Designing a nanobody against a Halostagnicola DUF2267 protein

A surface that mixes hydrocarbon side chains with carboxylates poses a chemical problem: the first are favorable to bury, while the second are costly to strip of water. The target, a DUF2267 domain-containing protein from Halostagnicola, presented such a site, mostly helical, with leucines, valines and phenylalanines lying among acidic residues.

Target sequence: MERDEFYQTVEQRAELADREDAVDATRAVVRTLGEQLETDDAQRLHGELPEGIGDELTEGSDDERLSGEEFNQRIEKRATRVDTGDAETVAVAVVTTLLEHVDETERERLLERLEAFGYDELLEDIEAIDAG

Starting nanobody, 115 residues: EVQLVESGGGLVQAGESLRLSCAASGSALLIIFMGWYRQPPGKQREGVAAILSSGEILYAESVKGRFAISKANAKNTVYLQMNSLRPEDTAVYYCKVRVLFNSYWGQGTQVTVSS

Here is the predicted structure of the unmutated complex.
Amino acid sequence: MERDEFYQTVEQRAELADREDAVDATRAVVRTLGEQLETDDAQRLHGELPEGIGDELTEGSDDERLSGEEFNQRIEKRATRVDTGDAETVAVAVVTTLLEHVDETERERLLERLEAFGYDELLEDIEAIDAG
Amino acid sequence: EVQLVESGGGLVQAGESLRLSCAASGSALLIIFMGWYRQPPGKQREGVAAILSSGEILYAESVKGRFAISKANAKNTVYLQMNSLRPEDTAVYYCKVRVLFNSYWGQGTQVTVSS
């Protein structure tokens, strides 16, 4: 039941054609996201997600650093059914839905962690502001 | 798809104030960085101010004490209150937001400060 609701929400947010597209998109995004999380963070989030979805989060390699382009490319390669959607649109839909399924503490922790994704770009933004 | 709409620019005299806003439209629930940059005439774009999802606020040295950044999370909107404006603040002002791993830029709004 909770897993079905997750997929339905993703389907609606990303305007996907059907449930199978939402399942495919969710798997691709969650696996890619998990590869960029530390093991402890992925395991805590796993415990708050529907079975199957949480499993995808923890099964990839950990601590990779991907640019936004590489992140989107990896999603595109993993998704077998998402043919016309922007990988970024799909990723936003899935991660937003994921954040709604976790409690406030884990949501805030994940948001802090997301600030670190694309660390080189964020660091450049911070440095550009400090230098001005 | 995230789209940004900047507003609030214009022509003012030195010492006056302006308030810029940048509204993110679409599903912008994952905005983890909101910032303002500016490009003065004939110069490179430079950072002005930012607010992180943690609540941390950063300012360029040249605007500290004069500019204030704030956000309204319910509206996915960031504001830049610009007080005590100087002619050297003349620039096209851009907002930048990060959504997940990608960044988006606004179209820019002109601020002109005459002496």

Numbering runs sequentially along each chain and follows no antibody scheme. All structures and outcomes were computed, and none had experimental backing.

In the starting model, all three binding loops reached the target. CDR1 lay against its Val95, Leu99 and Leu114, CDR2 met its Glu115 and Ile126, and CDR3 covered a patch including its Phe71, Ala91 and Phe117. Each trial made one edit to the best design so far.

1. The variant with threonine in place of Leu52 outperformed the starting design in predicted binding. This CDR2 leucine had only grazed the target's Glu115 and Leu122, and threonine grazed Glu115 alone. The larger changes were nearby: binder Ser54 gained a hydrogen bond to target Glu115, and binder Glu56 packed against and hydrogen-bonded to target Tyr119, although binder Phe33 lost its packing on target Leu122. The smaller side chain may have let the loop settle. The edit was carried forward.

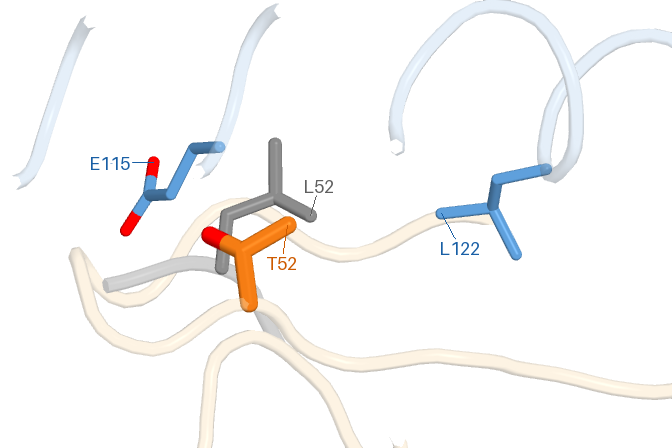
Threonine (orange) in place of binder Leu52 (gray), with target Glu115 and Leu122 (blue). These views use one predicted model apiece and draw its polar contacts as dashes; the description keeps to bonds found in a majority of the models.

2. Applied to the best design so far, leucine in place of Ser54 favored predicted binding. In CDR2, the serine had hydrogen-bonded to target Glu115 through both backbone and side chain. Leucine kept the backbone bond and lay against the target's Glu108, Leu111, Glu112 and Glu115, while binder Thr52 gained a hydrogen bond to Glu115. Glutamate has methylene groups beneath its charge, so even this acidic stretch could plausibly offer useful nonpolar surface. The edit was kept.

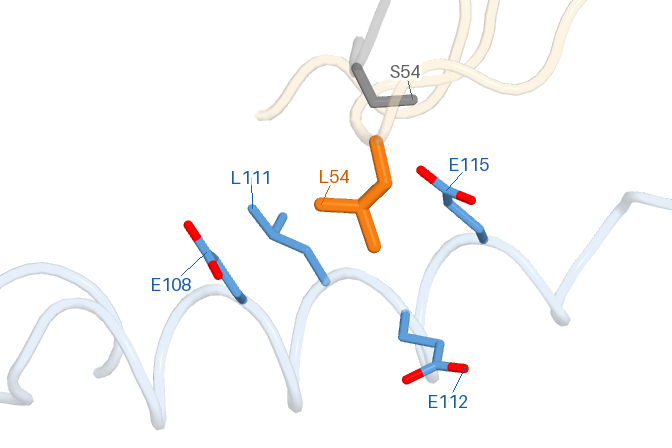
Leucine in place of binder Ser54, with target Glu108, Leu111, Glu112 and Glu115.

3. Glycine in place of Ala50 was predicted to be about neutral for binding. The CDR2 alanine had rested on target Leu122, which glycine scarcely reached. Elsewhere contacts were traded: binder Tyr37 picked up Leu122, for example, while binder Glu56 lost its hydrogen bond to target Tyr119. Gains and losses may have cancelled, and alanine stayed.

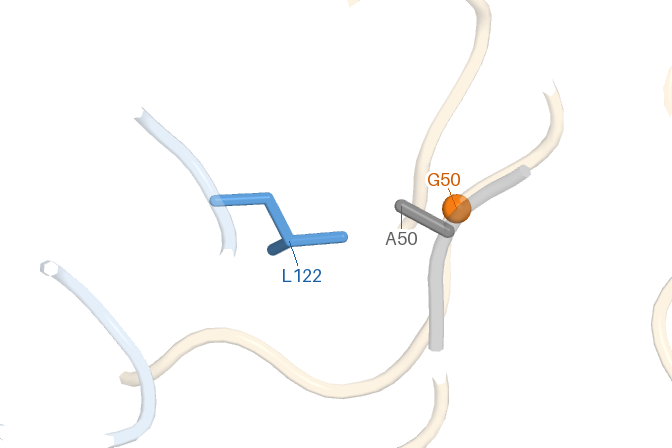
Glycine in place of binder Ala50, with target Leu122.

4. With leucine in place of Arg98, predicted binding moved downward. The CDR3 arginine had only brushed target Glu121, whereas leucine packed against target Leu122. The binder shifted, however, losing its Ala50 contact with Leu122 and its Thr52 hydrogen bond to target Glu115. That rearrangement, or the removal of a positive charge near an acidic surface, may have outweighed the new packing. Arginine was retained.

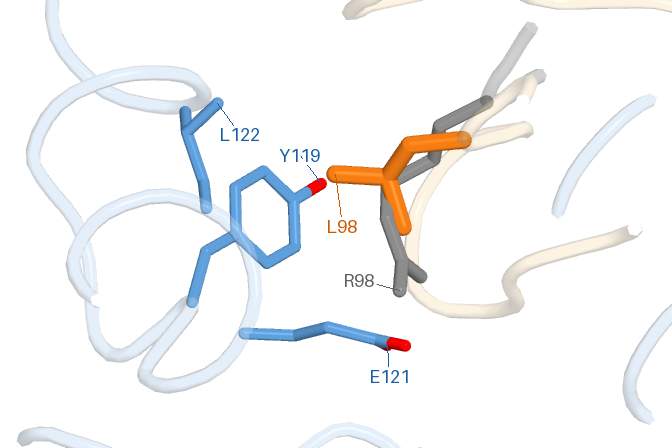
Leucine in place of binder Arg98, with target Tyr119, Glu121 and Leu122.

5. For modelled binding, glutamate in place of Leu100 was detrimental. This CDR3 leucine had sat against the target's Ala91, Val92 and Leu114. Glutamate found no lasting contact, and the binder adopted a different pose. Those nonpolar side chains offered a carboxylate nothing to replace its water, which probably explained the loss. The edit was dropped.

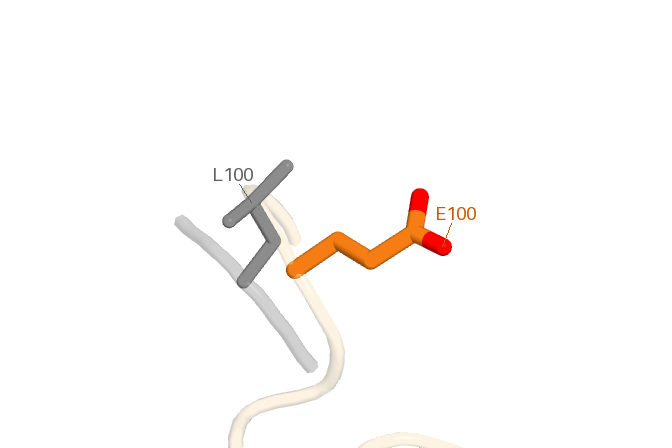
Glutamate in place of binder Leu100, with the old binder laid onto the new pose.

6. Carrying histidine in place of Leu54, the binder was expected to attach less firmly. Leucine had spread across the target's Glu108, Leu111, Glu112 and Glu115. Histidine packed only against Glu112, though it made a hydrogen bond to Glu115. A flat, polar ring apparently fitted this helix less well than a branched hydrocarbon, and leucine stayed.

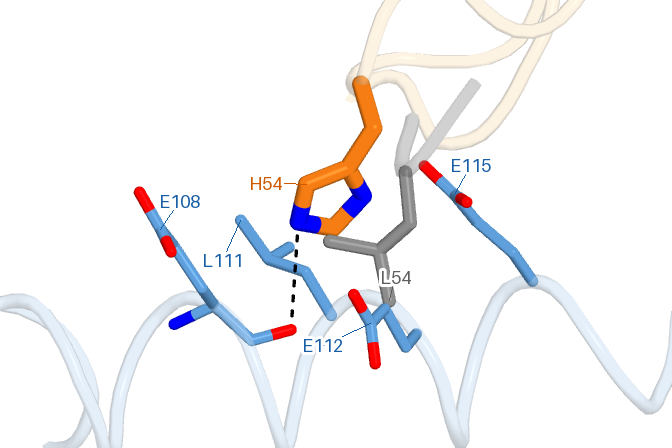
Histidine in place of binder Leu54, with target Glu108, Leu111, Glu112 and Glu115.

7. The variant with threonine in place of Phe101 underperformed the best design so far in predicted binding. The CDR3 ring had contacted the target's Gly68, Phe71 and Phe117. Threonine retained Gly68 and Phe71, lost Phe117, and formed hydrogen bonds to target Asn72 and Glu88. Such bonds largely replace bonds to water, so they may have been poor compensation for aromatic packing. The edit was not kept.

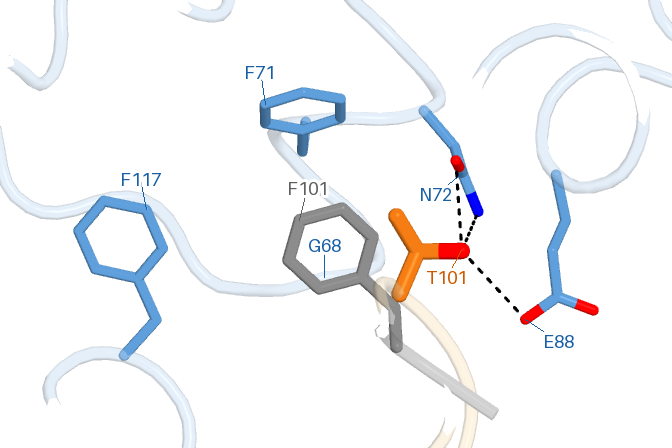
Threonine in place of binder Phe101, with target Gly68, Phe71, Asn72, Glu88 and Phe117.

8. Applied to the best design so far, glycine in place of Phe101 strongly disfavored predicted binding. With the ring that had met target Phe71 and Phe117 gone, the binder could not be placed reliably, so no new contacts could be read. Together with the threonine result, this suggested that the cost grew as more of the side chain was removed, though glycine may also have loosened the loop. Phenylalanine remained.

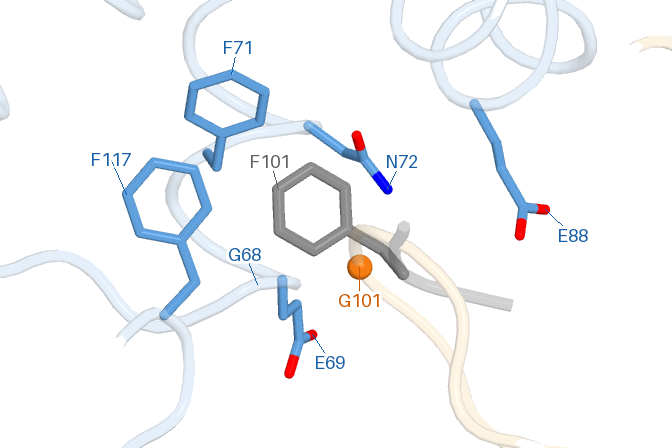
Glycine in place of binder Phe101, with target residues including Gly68, Phe71 and Phe117.

9. Histidine in place of Ile32 was predicted to be detrimental to binding. The CDR1 isoleucine had packed against the target's Leu114 and Glu115. Histidine made only a glancing contact with target Glu112, in a binder that now sat differently. The original arrangement seemed to depend on a compact nonpolar side chain here, and isoleucine was kept.

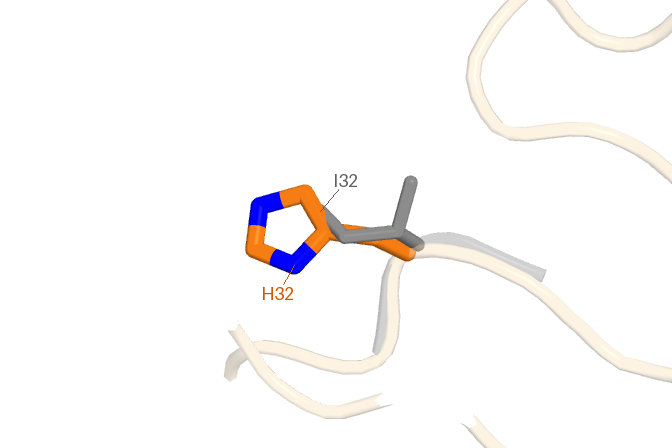
Histidine in place of binder Ile32, with the old binder superimposed on the new pose.

10. With isoleucine in place of Leu30, computed binding moved sharply downward. The CDR1 leucine had rested on the target's Val95 and Leu99, and isoleucine touched both as well as target Thr96 and Leu111. Elsewhere, binder Leu54 lost its packing on Leu111, and binder Ala60 lost target Ile129. These contacts did not readily explain so large a drop. Branching nearer the backbone may have suited the loop poorly. The edit was discarded.

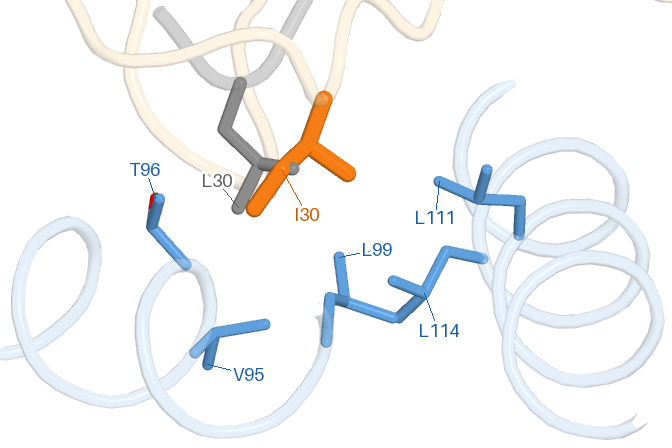
Isoleucine in place of binder Leu30, with target Val95, Thr96, Leu99, Leu111 and Leu114.

11. For predicted binding, phenylalanine in place of Leu30 was severely detrimental. Where leucine had fitted against target Val95 and Leu99, the variant gave no dependable arrangement of the complex. Since both an isomer and a larger ring fared badly, this position appeared to select for shape as well as hydrophobicity. Leucine stayed.

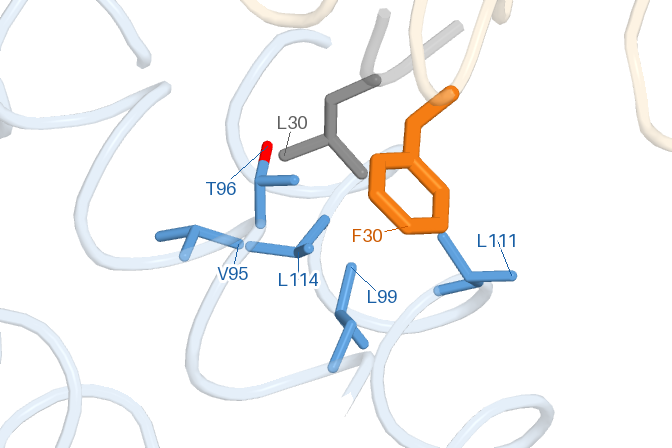
Phenylalanine in place of binder Leu30, with target Val95, Thr96, Leu99, Leu111 and Leu114.

12. Carrying tyrosine in place of Leu54, the binder was expected to attach far less firmly. Tyrosine left the patch around target Leu111 and Glu115 and lay against target Arg109. The pose shifted, and the losses spread: binder Ile32 no longer packed against target Leu114, nor binder Tyr37 against target Asp125. The ring was probably too bulky for the space that leucine occupied. The edit was dropped.

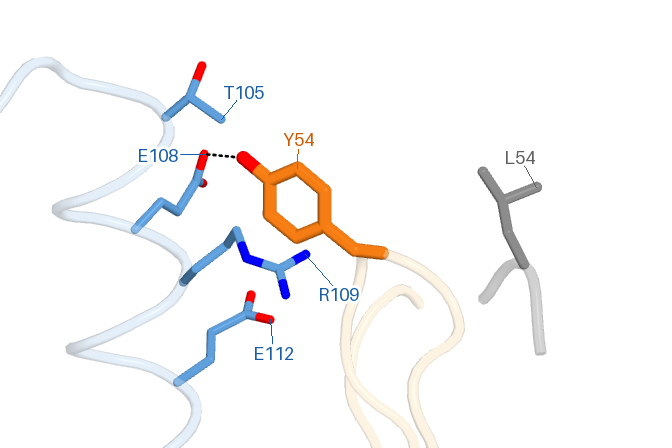
Tyrosine in place of binder Leu54, with the old binder laid onto the new pose beside target Thr105, Glu108, Arg109 and Glu112.

13. The variant with phenylalanine in place of Leu54 fell far short of the best design so far in predicted binding. No trustworthy pose emerged to compare with leucine's fit around target Leu111 and Glu115. Phenylalanine lacks tyrosine's hydroxyl, so that group alone was unlikely to have caused the previous loss. All the rings tried here lost ground, the larger ones most, which pointed to size and shape. Leucine was retained.

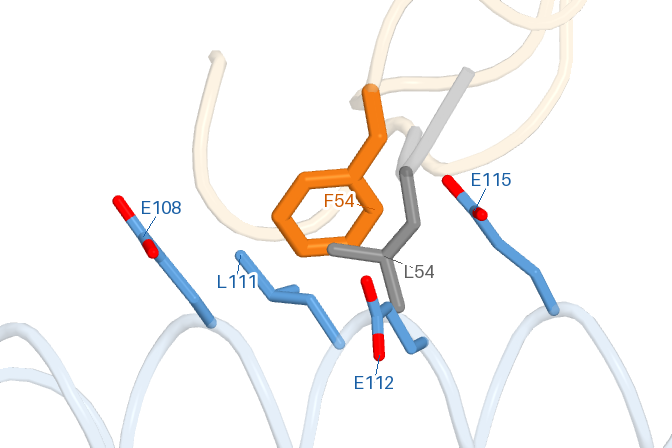
Phenylalanine in place of binder Leu54, with target Glu108, Leu111, Glu112 and Glu115.

14. Applied to the best design so far, isoleucine in place of Thr52 strongly disfavored modelled binding. Threonine had both packed against and hydrogen-bonded to target Glu115, while the isoleucine variant could not be positioned with confidence. Isoleucine shares threonine's branching but is larger and has no hydroxyl. As leucine had also been inferior here, a small polar side chain seemed to suit this spot. Threonine stayed.

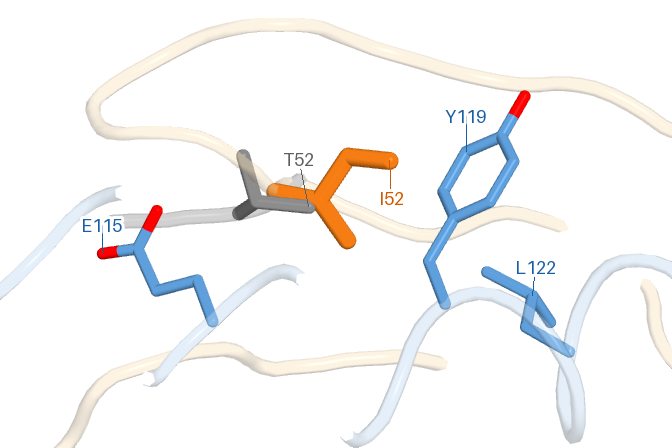
Isoleucine in place of binder Thr52, with target Glu115, Tyr119 and Leu122.

15. Arginine in place of Ser53 was predicted to be detrimental to binding. The CDR2 serine had hydrogen-bonded to target Glu115 through backbone and side chain. Arginine formed salt bridges with the target's Glu108 and Glu115 and packed against its Leu111 and Glu115. However, binder Thr52 lost its packing on Glu115, and binder Leu54 lost both its Leu111 contact and its backbone bond to Glu115. The long side chain apparently cost its neighbors more than the salt bridges returned. The edit was not kept.

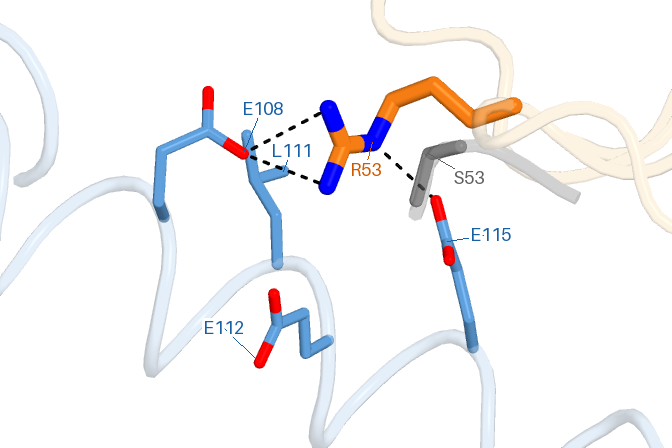
Arginine in place of binder Ser53, with target Glu108, Leu111, Glu112 and Glu115.

16. With valine in place of Ser53, predicted binding moved upward. Valine gave up serine's side-chain hydrogen bond but kept the backbone bond to target Glu115, and it packed against that residue and target Leu111. Binder Gly47 and Arg98 gained hydrogen bonds to the backbone of target Asp125 and Leu114, respectively, although binder Glu56 came near the like charge of Glu115. Unlike arginine, valine seemed compact enough to add packing without displacing its neighbors. The edit was carried forward.

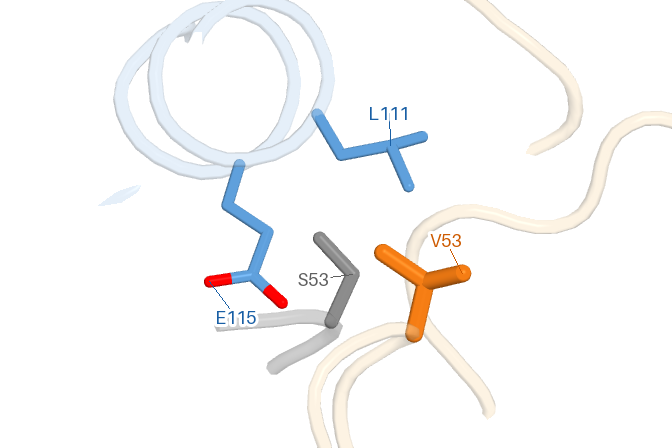
Valine in place of binder Ser53, with target Leu111 and Glu115.

The overall best design carried threonine in place of Leu52, valine in place of Ser53 and leucine in place of Ser54, all in CDR2. Its predicted binding was far better than that of the starting design, and its interface was modelled with confidence.

Final sequence: EVQLVESGGGLVQAGESLRLSCAASGSALLIIFMGWYRQPPGKQREGVAAITVLGEILYAESVKGRFAISKANAKNTVYLQMNSLRPEDTAVYYCKVRVLFNSYWGQGTQVTVSS

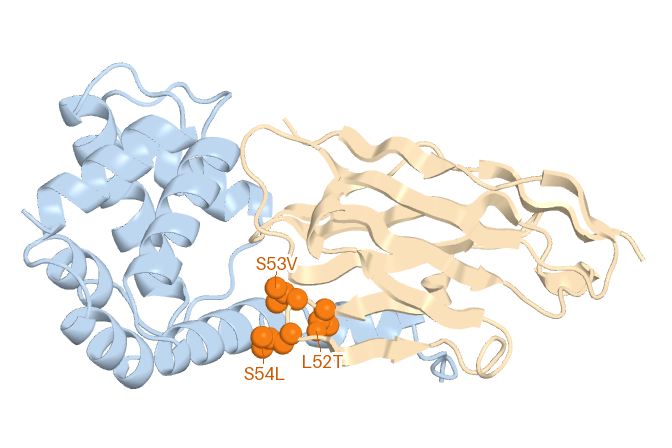
The final complex, with the target in pale blue, the binder in pale orange and the side chains that differ from the start as orange spheres.

Against this target, the predictions favored closely fitted nonpolar side chains, supported by hydrogen bonds to its acidic residues. In the binder's CDR2, that meant a small hydroxyl-bearing residue at 52, a compact branched one at 53 and leucine at 54. All gathered around target Glu115, and the latter two also covered target Leu111. In CDR1, the predictions favored Leu30 against target Val95 and Leu99, and Ile32 against target Leu114 and Glu115. In CDR3, they favored Leu100 on the target's Ala91, Val92, Val95 and Leu114, an aromatic Phe101 beside its Phe71 and Phe117, and arginine over leucine at 98. Binder Phe33, Tyr37 and Leu58 extended the interface toward target Leu122, Asp125 and Ile126, but were never varied.

The predictions disfavored rings at binder position 54, larger hydrocarbons at 52, isoleucine or phenylalanine at 30, polar replacements at 32, 100 and 101, and removal of the side chain at 101. Even on this acidic surface, they favored snug packing at 53 over salt bridges that came at the expense of neighboring contacts.